A nanobody against a BolA family regulator

A lone cysteine sits on a helix of our target, a BolA family transcriptional regulator from Betaproteobacteria. Beside it, another helix presents alanines, a leucine, a tyrosine and an arginine. Every structure and outcome here is a computed prediction, and none comes from an experiment.

The target: MEIEVILRQRLVDCLNPTELSIVNESHLHAGHVGAAGGAQHFAIRIVSPQFAGIKRMAQHRLVYAAVADLIPHPIHALRIDAKTP

The starting nanobody: EVQLLESGGGLVQAGDSLRLSCAASGRTSSIAAMGWFRQAPGKEREFVAAIFLIGGSTYYADSVKGRFTISRDNAKNTVYLQMNSLKPEDTAIYYCAALSVDEDDDDDDDSLFDYWGQGTQVTVSS

Co-folded model of the target and the binder:
Amino acid sequence: MEIEVILRQRLVDCLNPTELSIVNESHLHAGHVGAAGGAQHFAIRIVSPQFAGIKRMAQHRLVYAAVADLIPHPIHALRIDAKTP
Amino acid sequence: EVQLLESGGGLVQAGDSLRLSCAASGRTSSIAAMGWFRQAPGKEREFVAAIFLIGGSTYYADSVKGRFTISRDNAKNTVYLQMNSLKPEDTAIYYCAALSVDEDDDDDDDSLFDYWGQGTQVTVSS
């Protein structure tokens, strides 16, 4: 099972999004980012009712909390665009 | 401000069970998630389990899945880690952590969780 599939399942289960887009950005060639051990990069766009009424940085923290066991390995970095419905 | 108080650690034999508790106090109404991390001697702190207080979703590190259960007491602000079938490799200091959604984030800190307890020692002998 690819990490992207695990990441999607975790975000759906924890945050109940109405919209979720995950783009794997790990295809950047030749380790320009410190990718020792094959660590991966993802861009996430997520719309969730659980983001309502909280600050933008707290919205990002909820995303990170949902996948805390996957950081920093195998996921090196996330780029997050979090929005309310 | 949130304060976290862990309890329930101790010395047990392999195969035994132990239950850790984490009581939260202070501005607890803004806590959105709580979790457990552990750090063994000479190793980095690692994630163990988390619970999202809205919806009640839980998830676990692979190394503890099926053996540990995180739960919340509806009498409030207390989270438990039930640890069954303990192994010597579970020996660590266990830390409770909490994520608050009401925190002012002007410093843009990289911390995943805002608040941490002091830790409780769990030692599993063979």

Numbering runs sequentially along each chain, not by an antibody scheme. The binder's CDR2 covers target C14, L15, A65 and A66, while its acid-rich CDR3 reaches target K55, R61 and Y64. Edits are always to the binder, and each mutant is compared with the baseline, the best design so far.

What happens with D104→T + D108→E + S111→D in CDR3? D104 forms a salt bridge with target K55; the others have no steady partner.

Result: The edits are predicted to be tolerated, and the baseline stays. The mutant has no reliable pose, so we learn little about the bridge.

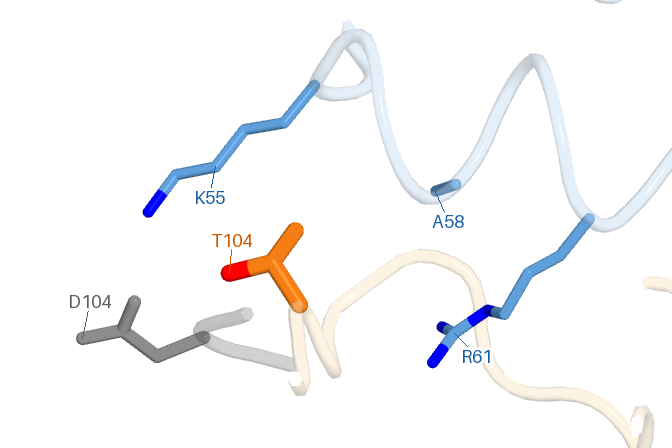
D104→T near target K55, A58 and R61, with the old side chain gray, the new one orange and target residues blue. Only one of the repeated predictions is pictured each time, with dashes for its possible hydrogen bonds; a bond that most other predictions lack is treated as absent in the text.

What about D107→G alone? This CDR3 aspartate makes no lasting contact with the target.

Result: The score is about level, and the edit is not kept. Glycine finds no partner either, suggesting that this side chain contributes little.

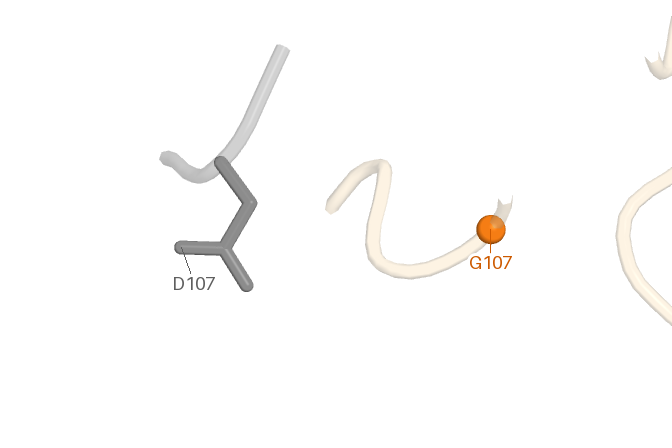
D107→G, with the old binder laid onto the new pose and no target residue close enough to draw.

How does A33→V + L112→F fare? A33 in CDR1 has no steady contact, while L112 in CDR3 rests against target Y64 and A68.

Result: This mutant is predicted to bind better and becomes the baseline. V33 reaches target A65, F112 lies against Y64, and binder Y59 gains a hydrogen bond to the backbone of A68. Larger nonpolar side chains may fill the space over this helix better, though this mutant cannot apportion the credit.

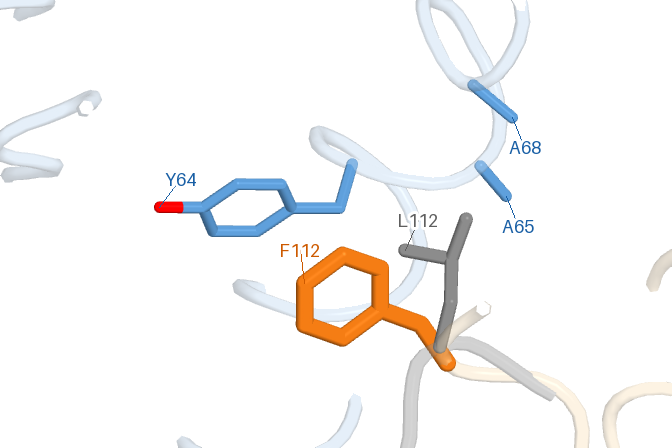
L112→F beside target Y64, A65 and A68.

Suppose we try F112→N, putting a small amide in place of the ring against target Y64?

Result: Predicted binding is essentially unchanged, and F112 stays. N112 instead lies against target R61 and forms hydrogen bonds with it involving backbone atoms, perhaps offsetting the lost packing.

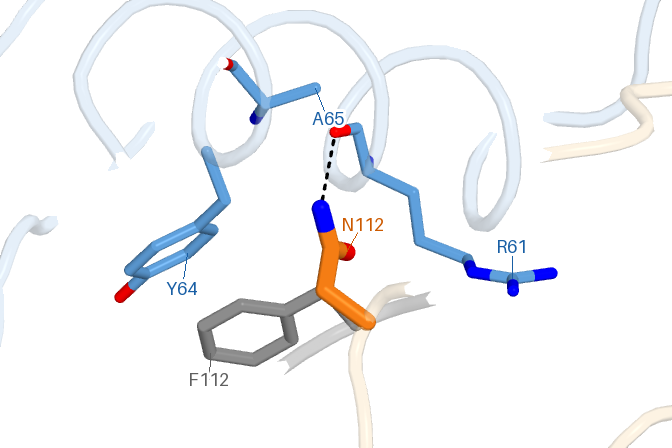
F112→N among target R61, Y64 and A65.

What does Y59→I do? This CDR2 tyrosine touches target R10, C14, A65, A66 and D69, and hydrogen-bonds to the backbone of A65 and A68.

Result: It is predicted to be tolerated, without displacing the baseline. I59 loses the hydrogen bonds but still meets target C14, A66 and D69, so nonpolar coverage may be enough here.

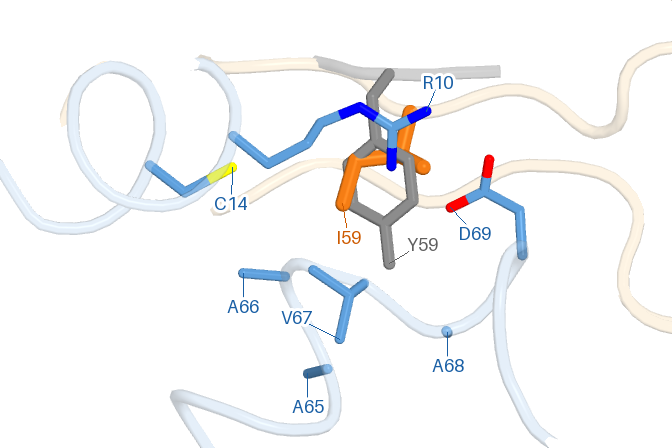
Y59→I with target R10, C14 and A65 through D69.

And S57→D + D104→T + D106→E? S57 in CDR2 hydrogen-bonds to the backbone of target D13 and touches C14. D104 pairs with target K55, and D106 grazes M57.

Result: The mutant is expected to be a far weaker binder and is dropped. No dependable pose emerges. Repulsion between D57 and target D13 is plausible, especially as D104→T appeared in a tolerated mutant, but is not isolated.

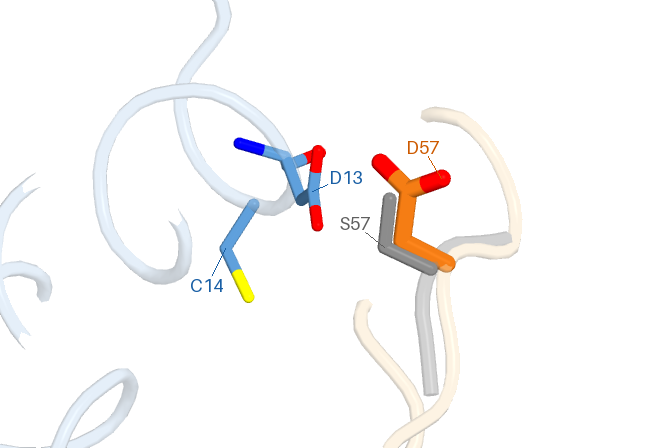
S57→D beside target D13 and C14.

Where does S57→L + L99→F + V101→M lead? S57 sits at target D13 and C14. In CDR3, L99 leans on target R61, and V101 on target I54 and A58.

Result: It is predicted to bind much worse and is set aside, with no trustworthy pose. Every replacement is larger, so crowding is possible, as is a cost from losing serine's hydroxyl.

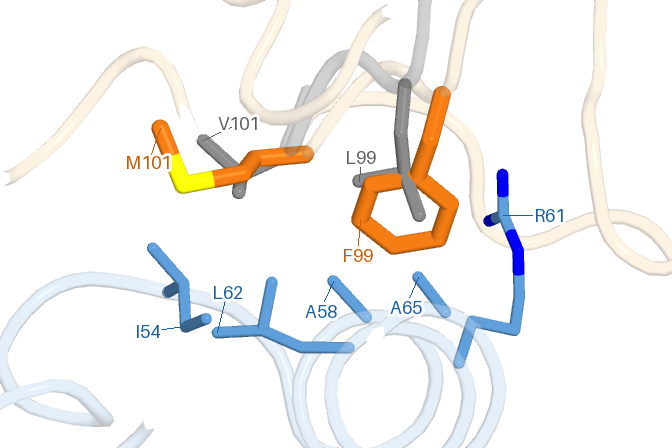
L99→F + V101→M near target I54, A58, R61, L62 and A65.

Now consider A32→L + F52→G + S57→A: what follows? A32 in CDR1 brushes target L62, F52 in CDR2 covers C14, L15, A65 and A66, and S57 bonds to the backbone of D13.

Result: The combination is predicted to be severely damaging and is discarded. Its placement is uncertain. Removing the ring that spans both helices is a likely cause, though the other edits may share the blame.

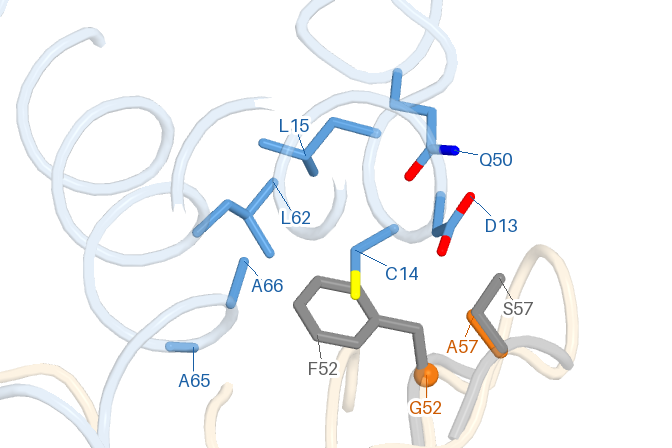
F52→G + S57→A, laid onto the earlier design's pose, near target D13, C14, L15, L62, A65 and A66.

What of L99→S + D106→Y + D114→F, all in CDR3? L99 touches target R61, D106 skims M57, and D114 forms a salt bridge with R61.

Result: The score hardly moves, so the baseline holds. S99 only grazes target R61, but F114 rests on it and binder S100 hydrogen-bonds to it through the backbone. Y106 settles against target M57, while binder Y59 loses its packing on A65. Gains and losses may cancel.

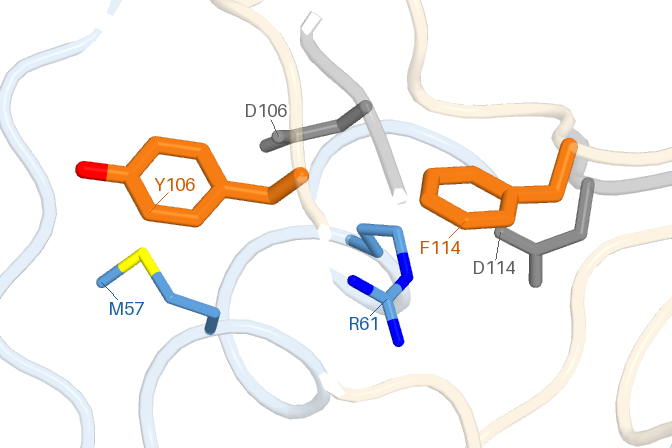
D106→Y + D114→F beside target M57 and R61.

How much does L99→I matter? It moves a branch in the side chain lying against target R61.

Result: The mutant is predicted to bind worse, and leucine stays. I99 still touches R61, so the contacts do not explain the loss. Branching next to the backbone may suit the loop poorly; unbranched serine was tolerated, albeit alongside other edits.

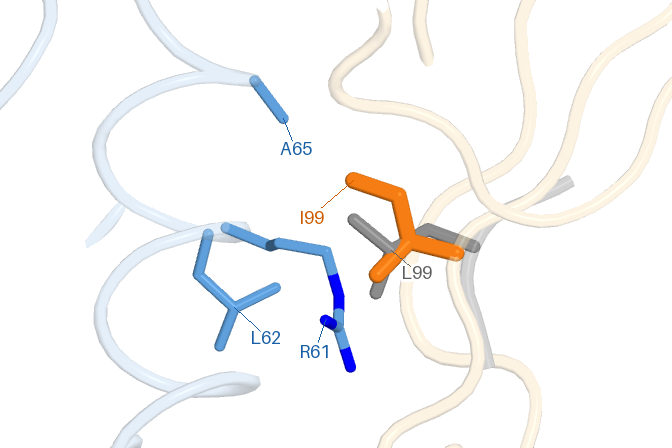
L99→I near target R61, L62 and A65.

What would you expect from F52→W + Y59→G + D106→Q? F52 and Y59 both span the target's C14 and its A65–A66 patch, while D106 just reaches M57.

Result: By the score it is far inferior, and it is not kept. No convincing pose is found. Tryptophan may be too bulky, or glycine may remove coverage that isoleucine preserved.

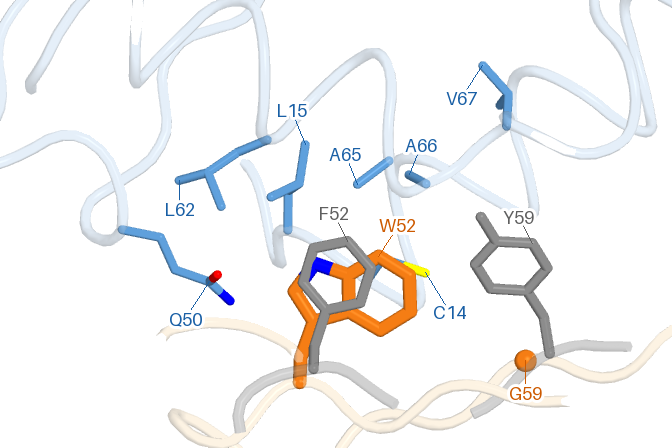
F52→W + Y59→G near target C14, L15, L62, A65 and A66.

Take F52→P + Y59→F + F112→L: how does it compare? F52 covers target C14, L15 and the alanines, Y59 bonds to the backbone of A65 and A68, and F112 meets Y64.

Result: A much weaker binder is expected, and the baseline is unchanged. The pose is again unresolved. Proline removes a ring and a backbone hydrogen-bond donor, which could distort CDR2, but it is not tested alone.

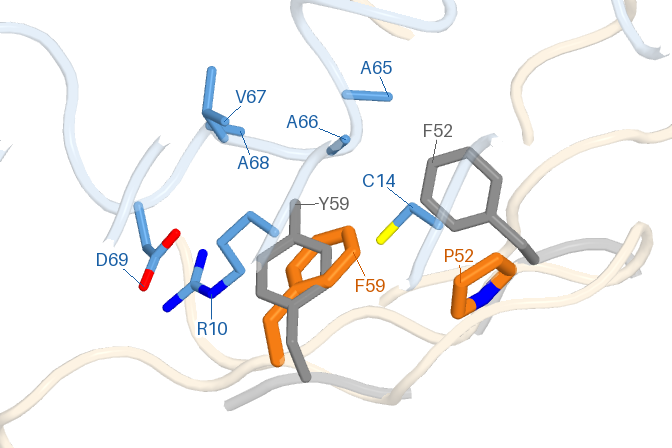
F52→P + Y59→F with target R10, C14 and A65 through D69.

What comes of E103→S + D105→S + D107→G in CDR3? E103 and D105 hydrogen-bond to target R61 through their backbones, and D107 has no steady partner.

Result: These edits are predicted to be advantageous and form the new baseline. S103 only brushes target R61, S105 brushes M57 and R61, and binder I54 now meets target Q50. With so little new contact, the gain may come from less repulsion within the acidic loop. D107→G alone made no difference earlier, which points toward the serines or the combination.

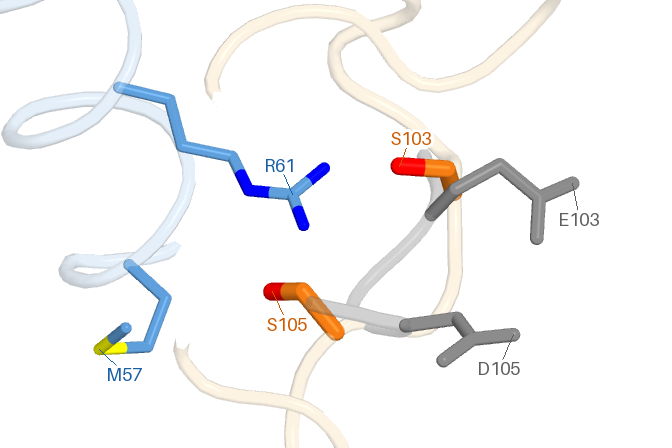
E103→S + D105→S near target M57 and R61.

What is the effect of Y59→F + V101→I? Y59 touches target R10, A66 and D69 and bonds to the backbone of A65 and A68; V101 rests on target I54.

Result: The pair is inferior by the score and is left behind. F59 keeps the packing and adds target C14, but loses the hydrogen bonds. I101 still meets target I54, while binder I54 leaves target Q50. Since Y59→I shed those bonds harmlessly on an earlier baseline, the missing hydroxyl may not be the explanation.

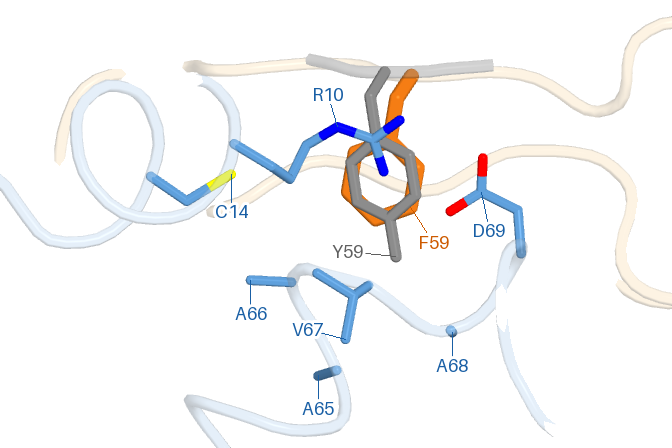
Y59→F with target R10, C14 and A65 through D69.

And D114→N, which puts a neutral amide in place of the acid paired with target R61?

Result: It is expected to be a stronger binder and becomes the baseline. N114 hardly touches R61, but binder V101 gains target L62 and binder F113 gains A65. Releasing the salt bridge may let CDR3 settle onto the helix, consistent with F114 being tolerated earlier.

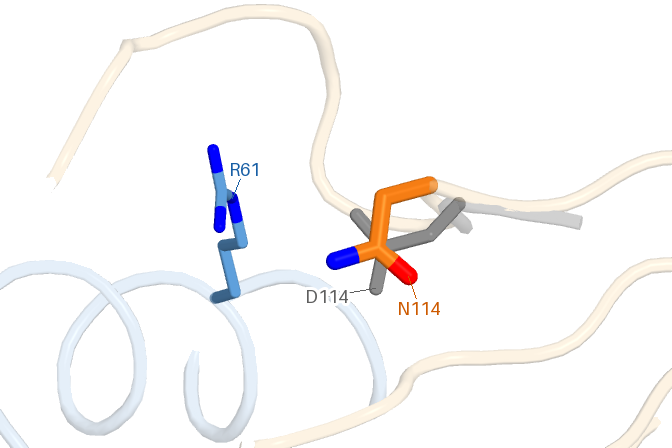
D114→N beside target R61.

What happens with F112→L on this baseline, where the ring lies against target Y64 and A68?

Result: The mutant is predicted to bind worse, so F112 remains. Leucine touches the same residues, but binder F113 loses target A65. Position 112 may help to set the loop's shape; asparagine, tolerated earlier, found a different hold on R61.

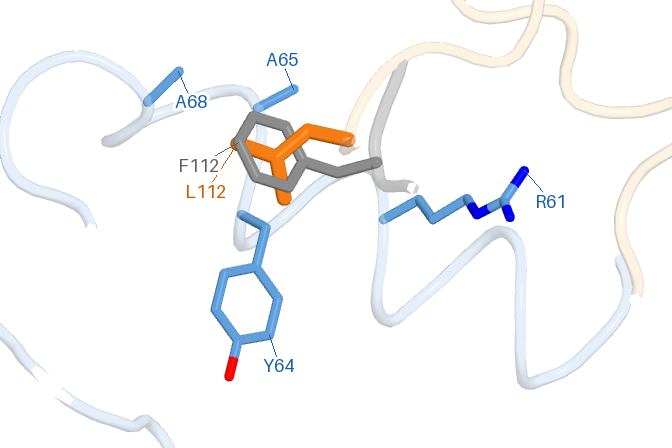
F112→L among target R61, Y64, A65 and A68.

The best design carries A33→V + E103→S + D105→S + D107→G + L112→F + D114→N. It is predicted to bind far better than the start, with moderate confidence in its interface.

Its sequence: EVQLLESGGGLVQAGDSLRLSCAASGRTSSIAVMGWFRQAPGKEREFVAAIFLIGGSTYYADSVKGRFTISRDNAKNTVYLQMNSLKPEDTAIYYCAALSVDSDSDGDDDSFFNYWGQGTQVTVSS

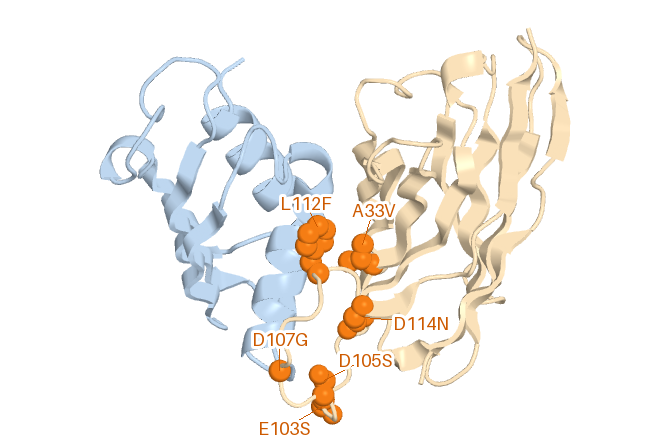
The final complex, with the target pale blue, the binder pale orange and side chains changed from the start as orange spheres.

So what does this target want? The predictions favor nonpolar cover for its helices: binder F52 across C14, L15, A65 and A66, V33 and F113 on A65, F47 and F112 at A68, and F112 on Y64. Binder L99 and V101 cover target L62 and its neighbors. Position 59 accepts tyrosine or isoleucine, and a small serine at 57 bonds to the backbone of target D13.

They also favor a less acidic CDR3, with neutral N114 and a backbone hydrogen bond from S111 to target R61, while binder D106 forms a salt bridge with target K55. They disfavor isoleucine at 99 and leucine at 112. Replacing F52 or S57 also looks risky: every such mutant is predicted to bind far worse, though each carries other edits too.